# A nanobody against a bacterial DJ-1/PfpI domain

This site mixes helices with loops, and greasy side chains with charged ones. The chemical problem is to cover nonpolar surface without leaving polar groups cut off from water and unpaired. The target is a bacterial DJ-1/PfpI domain-containing protein, possibly just one domain of it, and the binder is a 119-residue nanobody.

Target sequence: MDPGVARLVREVHRAGKPIAAVCIAPAVLARVLGDAGVHLTIGTDAKTAAGIEAMGAKHVTCAVREFVVDRERKIVTSPAYMLASRISEAADGIEKTVRTLLELA

Starting nanobody: QVQLVESGGGLVQPGGSLRLSCAASGSSSTLFIMGWYRQAPGEQRESVASMFIGGFPLYADSVKGRFTISRDNAKNTVALQMNSLKPEDTAVYYCHALDFEDFEFIDYWGQGTQVTVSS

Structures and binding changes alike are computed, not measured. Numbering runs sequentially along each chain, not by an antibody scheme. Every edit is to the binder, and each variant is compared with the working design, the best so far. That is initially the starting nanobody, which the model cannot place confidently on the target.

## The CDR3 loop

Q: What does F to Y at position 100 do?

A: It is predicted to destabilize the complex. Tyrosine adds a hydroxyl to this CDR3 ring, but neither version has a reliable pose, so contacts offer no explanation.

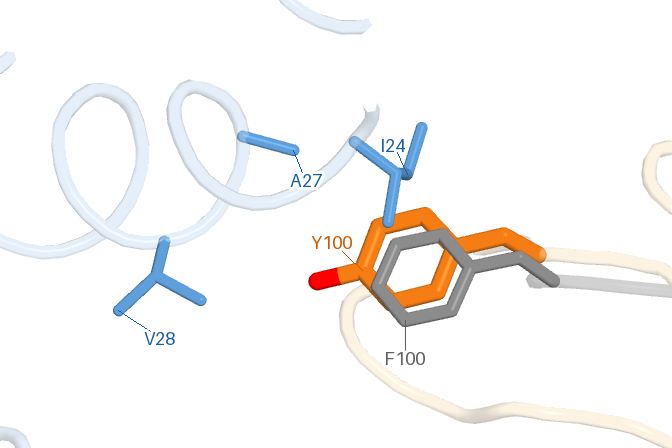
F to Y at position 100 with target I24, A27 and V28, showing the old side chain in gray, the new in orange and the target's residues in blue. In every panel, a dashed line is a polar contact in that particular model; the description keeps to bonds found in a majority of the models.

Q: What about F to V at position 100?

A: This variant ranks worse. Valine is nonpolar but much smaller, so it may cover less surface, though the pose remains uncertain.

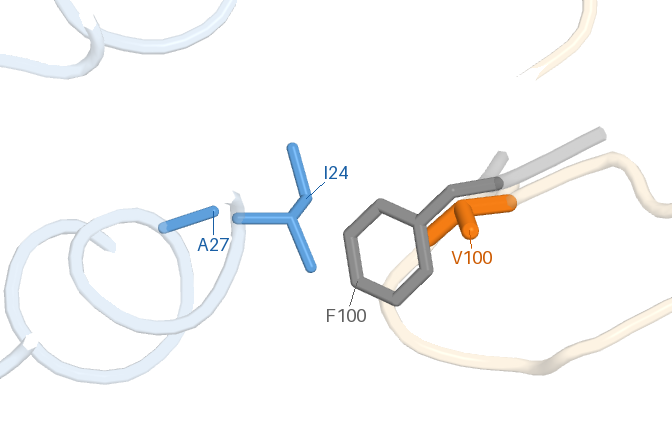
F to V at position 100, with target I24 and A27.

Q: How does F to L at both positions 100 and 103 fare?

A: The modelled interaction gets weaker. Two flat CDR3 rings become branched chains, no trustworthy pose emerges, and neither edit can be blamed alone.

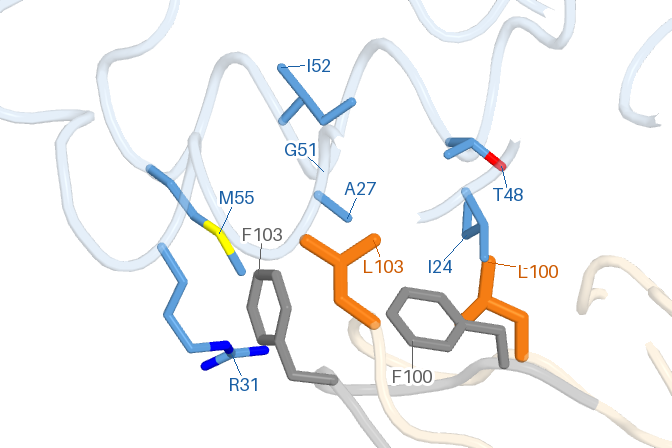
F to L at positions 100 and 103, the old binder laid onto the new pose, with target residues including I24, A27, R31 and M55.

## Across the three binding loops

Q: What follows from G to V at position 54 with F to W at position 105?

A: The pair is expected to hurt. Both add bulk, in CDR2 and CDR3 respectively, but the placement is too uncertain to reveal a cause.

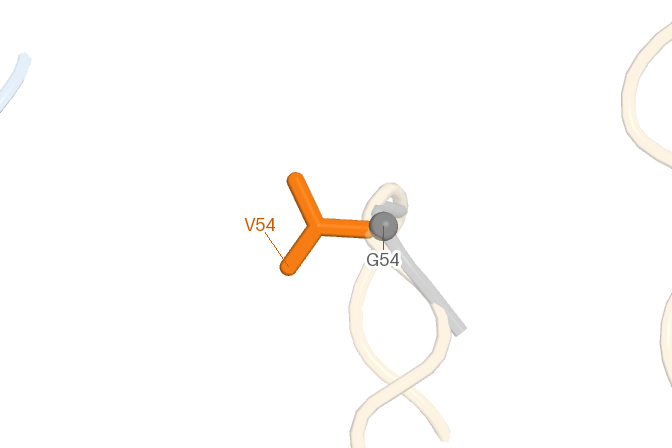
G to V at position 54, the old binder laid onto the new pose, with no target residue close enough to draw.

Q: And F to I at position 100 with F to W at position 103?

A: The combination ranks worse, again without a dependable pose. One CDR3 side chain shrinks while the other grows, and their effects cannot be separated.

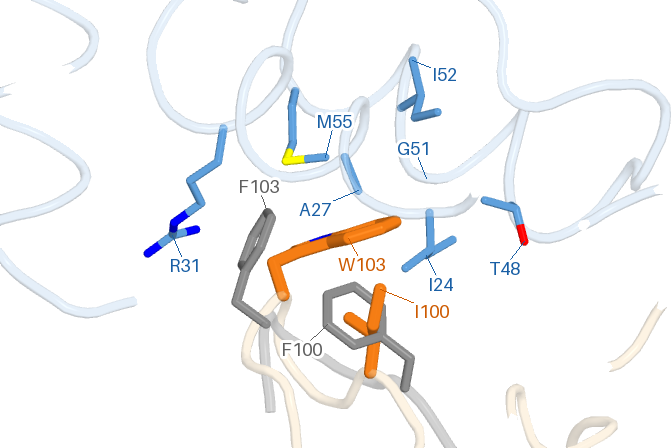
F to I at position 100 and F to W at position 103, with target residues including I24, A27, R31 and M55.

Q: What does D to N at position 102 change?

A: The ranking stays about the same, so the edit is not kept. Asparagine removes a negative charge from CDR3 and makes no consistent contact with the target.

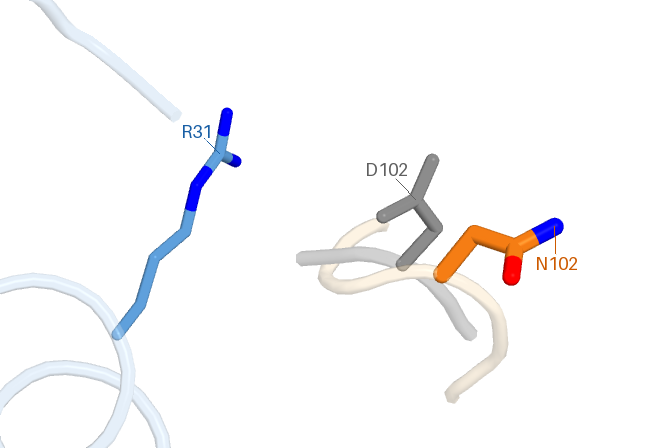
D to N at position 102, with target R31.

Q: How do S to Q at position 28 and F to N at position 56 fare?

A: Together they are predicted to destabilize the complex. CDR1 gains a longer polar side chain and CDR2 loses an aromatic ring, but the unsettled pose leaves the reason open.

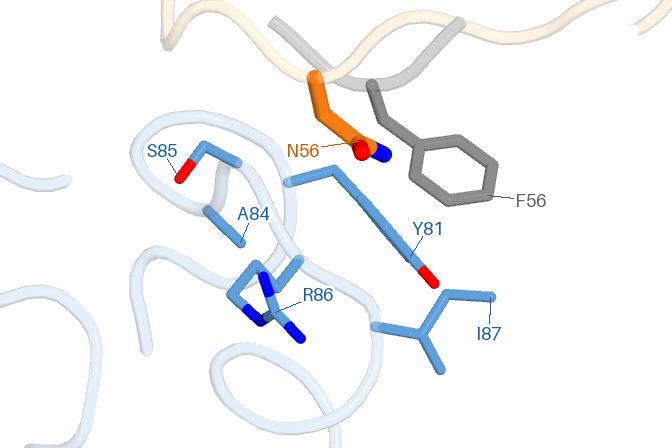
F to N at position 56, with target Y81 and A84 through I87.

Q: What happens with I to W at position 53?

A: The modelled interaction weakens. Tryptophan may be too bulky for this CDR2 position, although there is no credible pose to check that against.

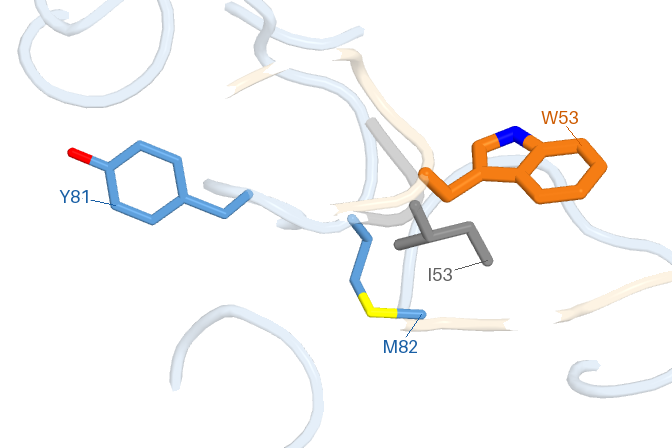
I to W at position 53, with target Y81 and M82.

Q: What happens with F to Y at position 52?

A: This edit is predicted to stabilize the complex, and it enters the working design. The nanobody now has a confident pose, with Y52 of CDR2 resting against target Y81. Tyrosine keeps the ring and adds a polar tip, which may suit this neighbour, though no hydrogen bond from it appears.

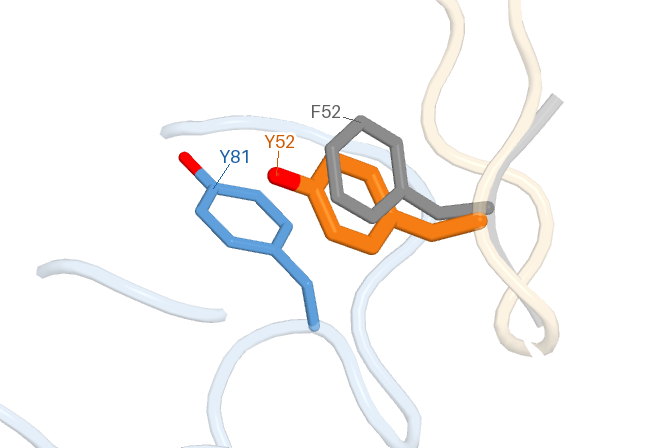
F to Y at position 52, with target Y81.

## The loops facing the target's helices

Q: With Y52 present, what does F to Y at position 100 do?

A: It is expected to hurt. F100 lies against target I24 and A27, whereas the tyrosine variant loses the confident pose. Those nonpolar helix side chains offer a hydroxyl no partner, a plausible reason.

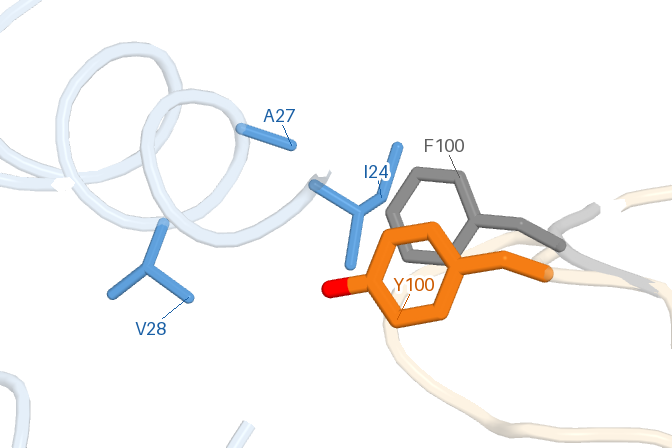
F to Y at position 100, with target I24, A27 and V28.

Q: What about I to R at position 53 with D to W at position 99?

A: The variant ranks worse. Beforehand, I53 packs against target M82, and D99 in CDR3 forms a salt bridge with target K47. Afterwards the pose is uncertain. Putting a charge beside methionine or removing the ion pair could each be responsible.

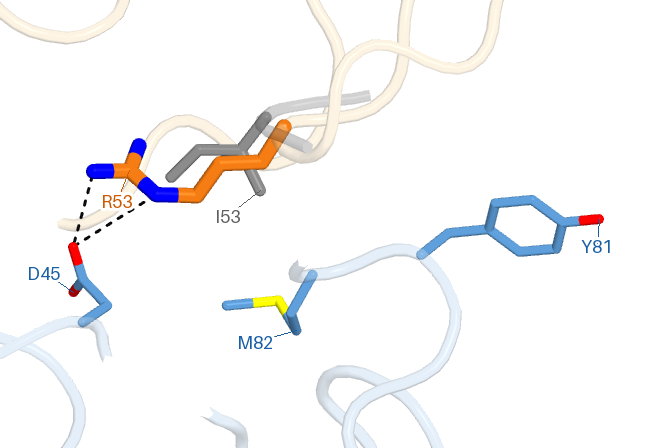
I to R at position 53, with target D45, Y81 and M82.

Q: What about S to W at position 29 with D to Y at position 99?

A: The modelled interaction gets stronger, and both edits are kept. S29 in CDR1 touched and hydrogen-bonded to target K47. W29 bonds to that residue's backbone and spreads over target A27, T48, G51 and M55. Y99 gives up the salt bridge and finds no lasting contact.

Elsewhere, binder T30 gains a hydrogen bond to target T48, and binder F103 reaches target M1. Broader coverage may outweigh the lost ion pair, but neither edit is tested alone.

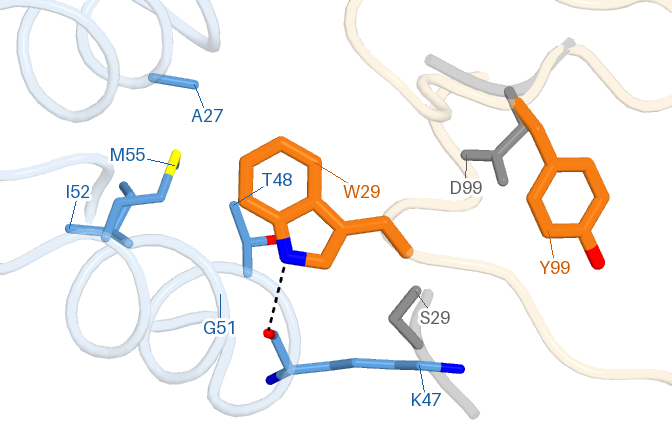
S to W at position 29 and D to Y at position 99, the old binder laid onto the new pose, with target residues including A27, K47, T48 and M55.

Q: In this setting, how does F to Y at position 100 fare?

A: It is predicted to destabilize the complex. Either ring sits on target I24 and A27, but binder W29 loses its hydrogen bond to the backbone of target K47. Accommodating the hydroxyl may shift the neighbouring loop.

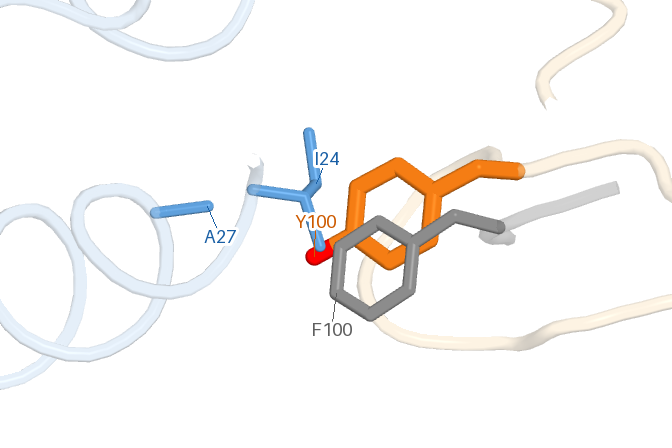
F to Y at position 100, with target I24 and A27.

Q: What if S to Y at position 28 accompanies F to Y at position 100?

A: The pair ranks worse. The backbone of S28 hydrogen-bonded to target K47, while Y28 packs against that lysine instead. Y100 still covers target I24 and A27. Since Y100 alone also ranks worse, this says little about Y28.

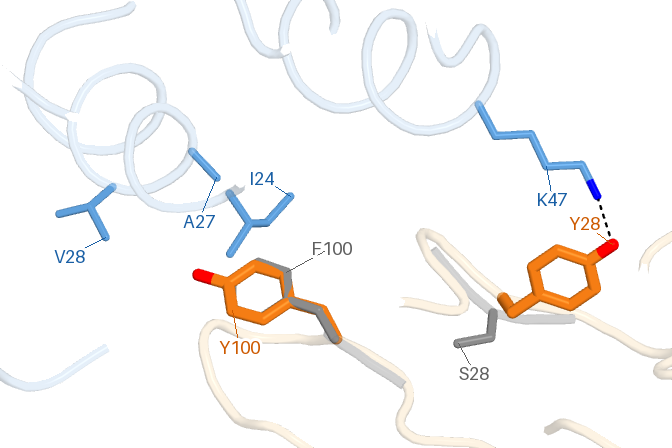
S to Y at position 28 and F to Y at position 100, with target I24, A27, V28 and K47.

## The CDR1 and CDR2 loops

Q: What does G to L at position 54 do?

A: The modelled interaction gets far weaker. G54 makes a backbone-to-backbone hydrogen bond with target Y81, and with leucine the confident pose disappears. Glycine probably allows a close approach or loop shape that larger residues cannot, which also fits the earlier variant containing V54.

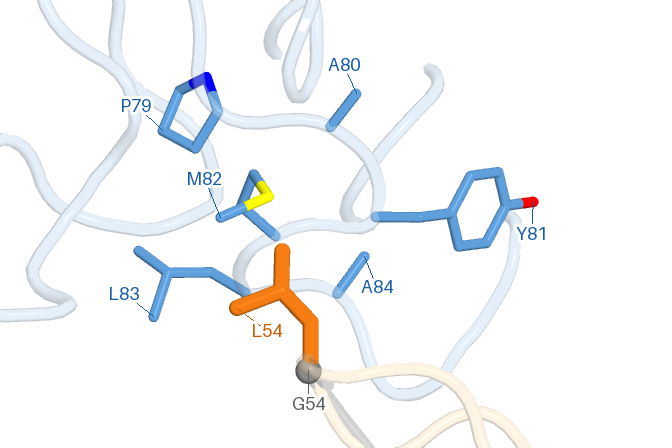
G to L at position 54, the variant laid onto the earlier design's pose, with target P79 through A84.

Q: How do W to H at position 29 and P to A at position 57 fare?

A: They are predicted to stabilize the complex, and both carry forward. H29 only grazes target K47, giving up tryptophan's broad packing and hydrogen bond. P57 in CDR2 brushed target S85, while A57 has no persistent contact. These losses do not explain the gain, and the credit cannot be divided.

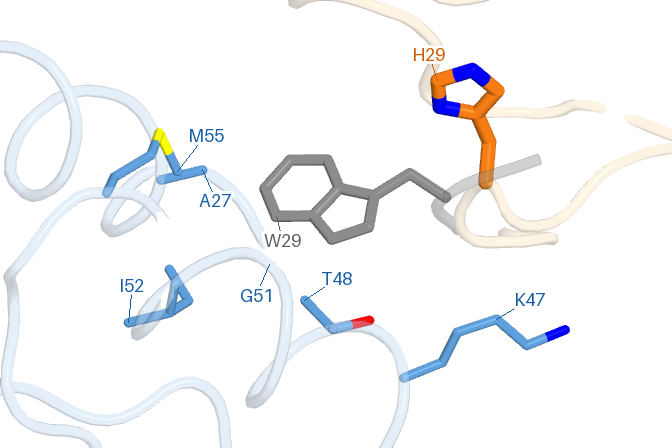
W to H at position 29, with target residues including A27, K47, T48 and M55.

Q: What does S to Y at position 28 do on its own?

A: It ranks better and joins the working design. Serine and tyrosine both make only glancing contact with target K47 here, so the contacts leave the improvement unexplained.

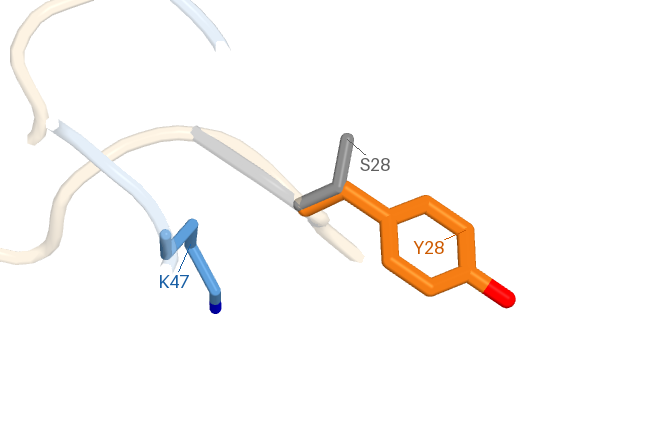
S to Y at position 28, with target K47.

Q: What does Y to F at position 52 do?

A: It is expected to hurt greatly, so Y52 stays. Phenylalanine still lies against target Y81, but binder F56 loses its packing on target R86. The hydroxyl may help position CDR2, consistent with the earlier gain from adding it.

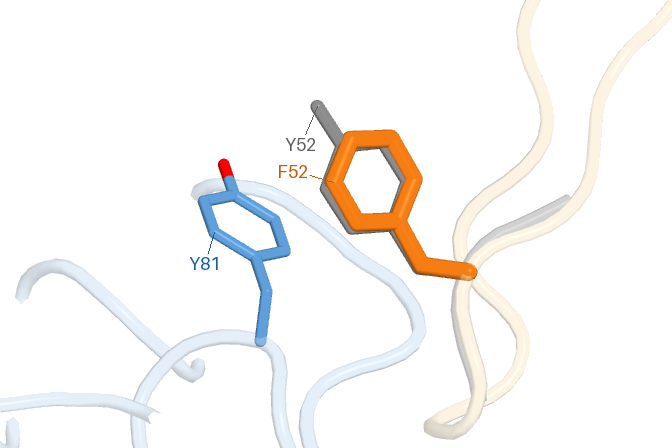
Y to F at position 52, with target Y81.

## The whole interface

The best design overall carries S to Y at position 28, S to H at position 29, F to Y at position 52, P to A at position 57 and D to Y at position 99. It ranks far better than the start, and its predicted interface is confident.

Final nanobody: QVQLVESGGGLVQPGGSLRLSCAASGSYHTLFIMGWYRQAPGEQRESVASMYIGGFALYADSVKGRFTISRDNAKNTVALQMNSLKPEDTAVYYCHALYFEDFEFIDYWGQGTQVTVSS

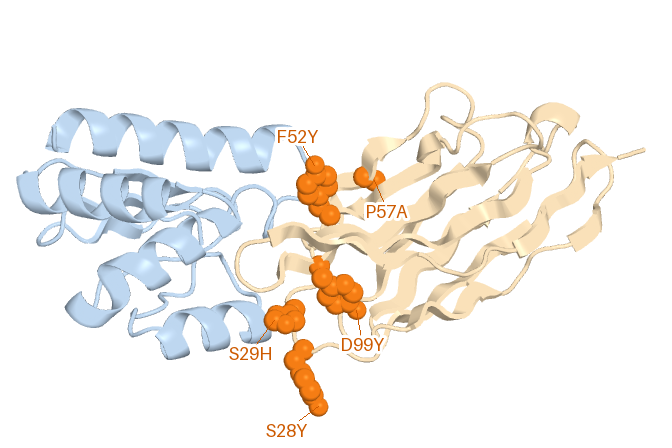
The final complex, with the target pale blue, the binder pale orange and side chains that differ from the start as orange spheres.

Along the target's helices, the predictions favor nonpolar rings from CDR3. Binder F100 covers target I24 and A27, F105 also meets I24, and F103 spans M1, A27, V28, R31 and M55. Only position 100 is edited alone, and there phenylalanine outranks tyrosine and valine. In CDR1, binder T30 packs on target I24 and hydrogen-bonds to T48, while binder F32 covers target C23 and M82.

Against the target's loops, the predictions favor a closely fitted CDR2. That means tyrosine at 52 against target Y81, glycine at 54 bonding to Y81's backbone, and isoleucine at 53 against target D45 and M82. The ring of binder F56 lies across target Y81, S85, R86 and I87.

Near target K47, they favor Y28 for unclear reasons and do not require a salt bridge. Above all, they argue against removing the hydroxyl at binder position 52 or placing a bulky side chain at 54, and also against tryptophan at 53 or a hydroxyl on the ring at 100.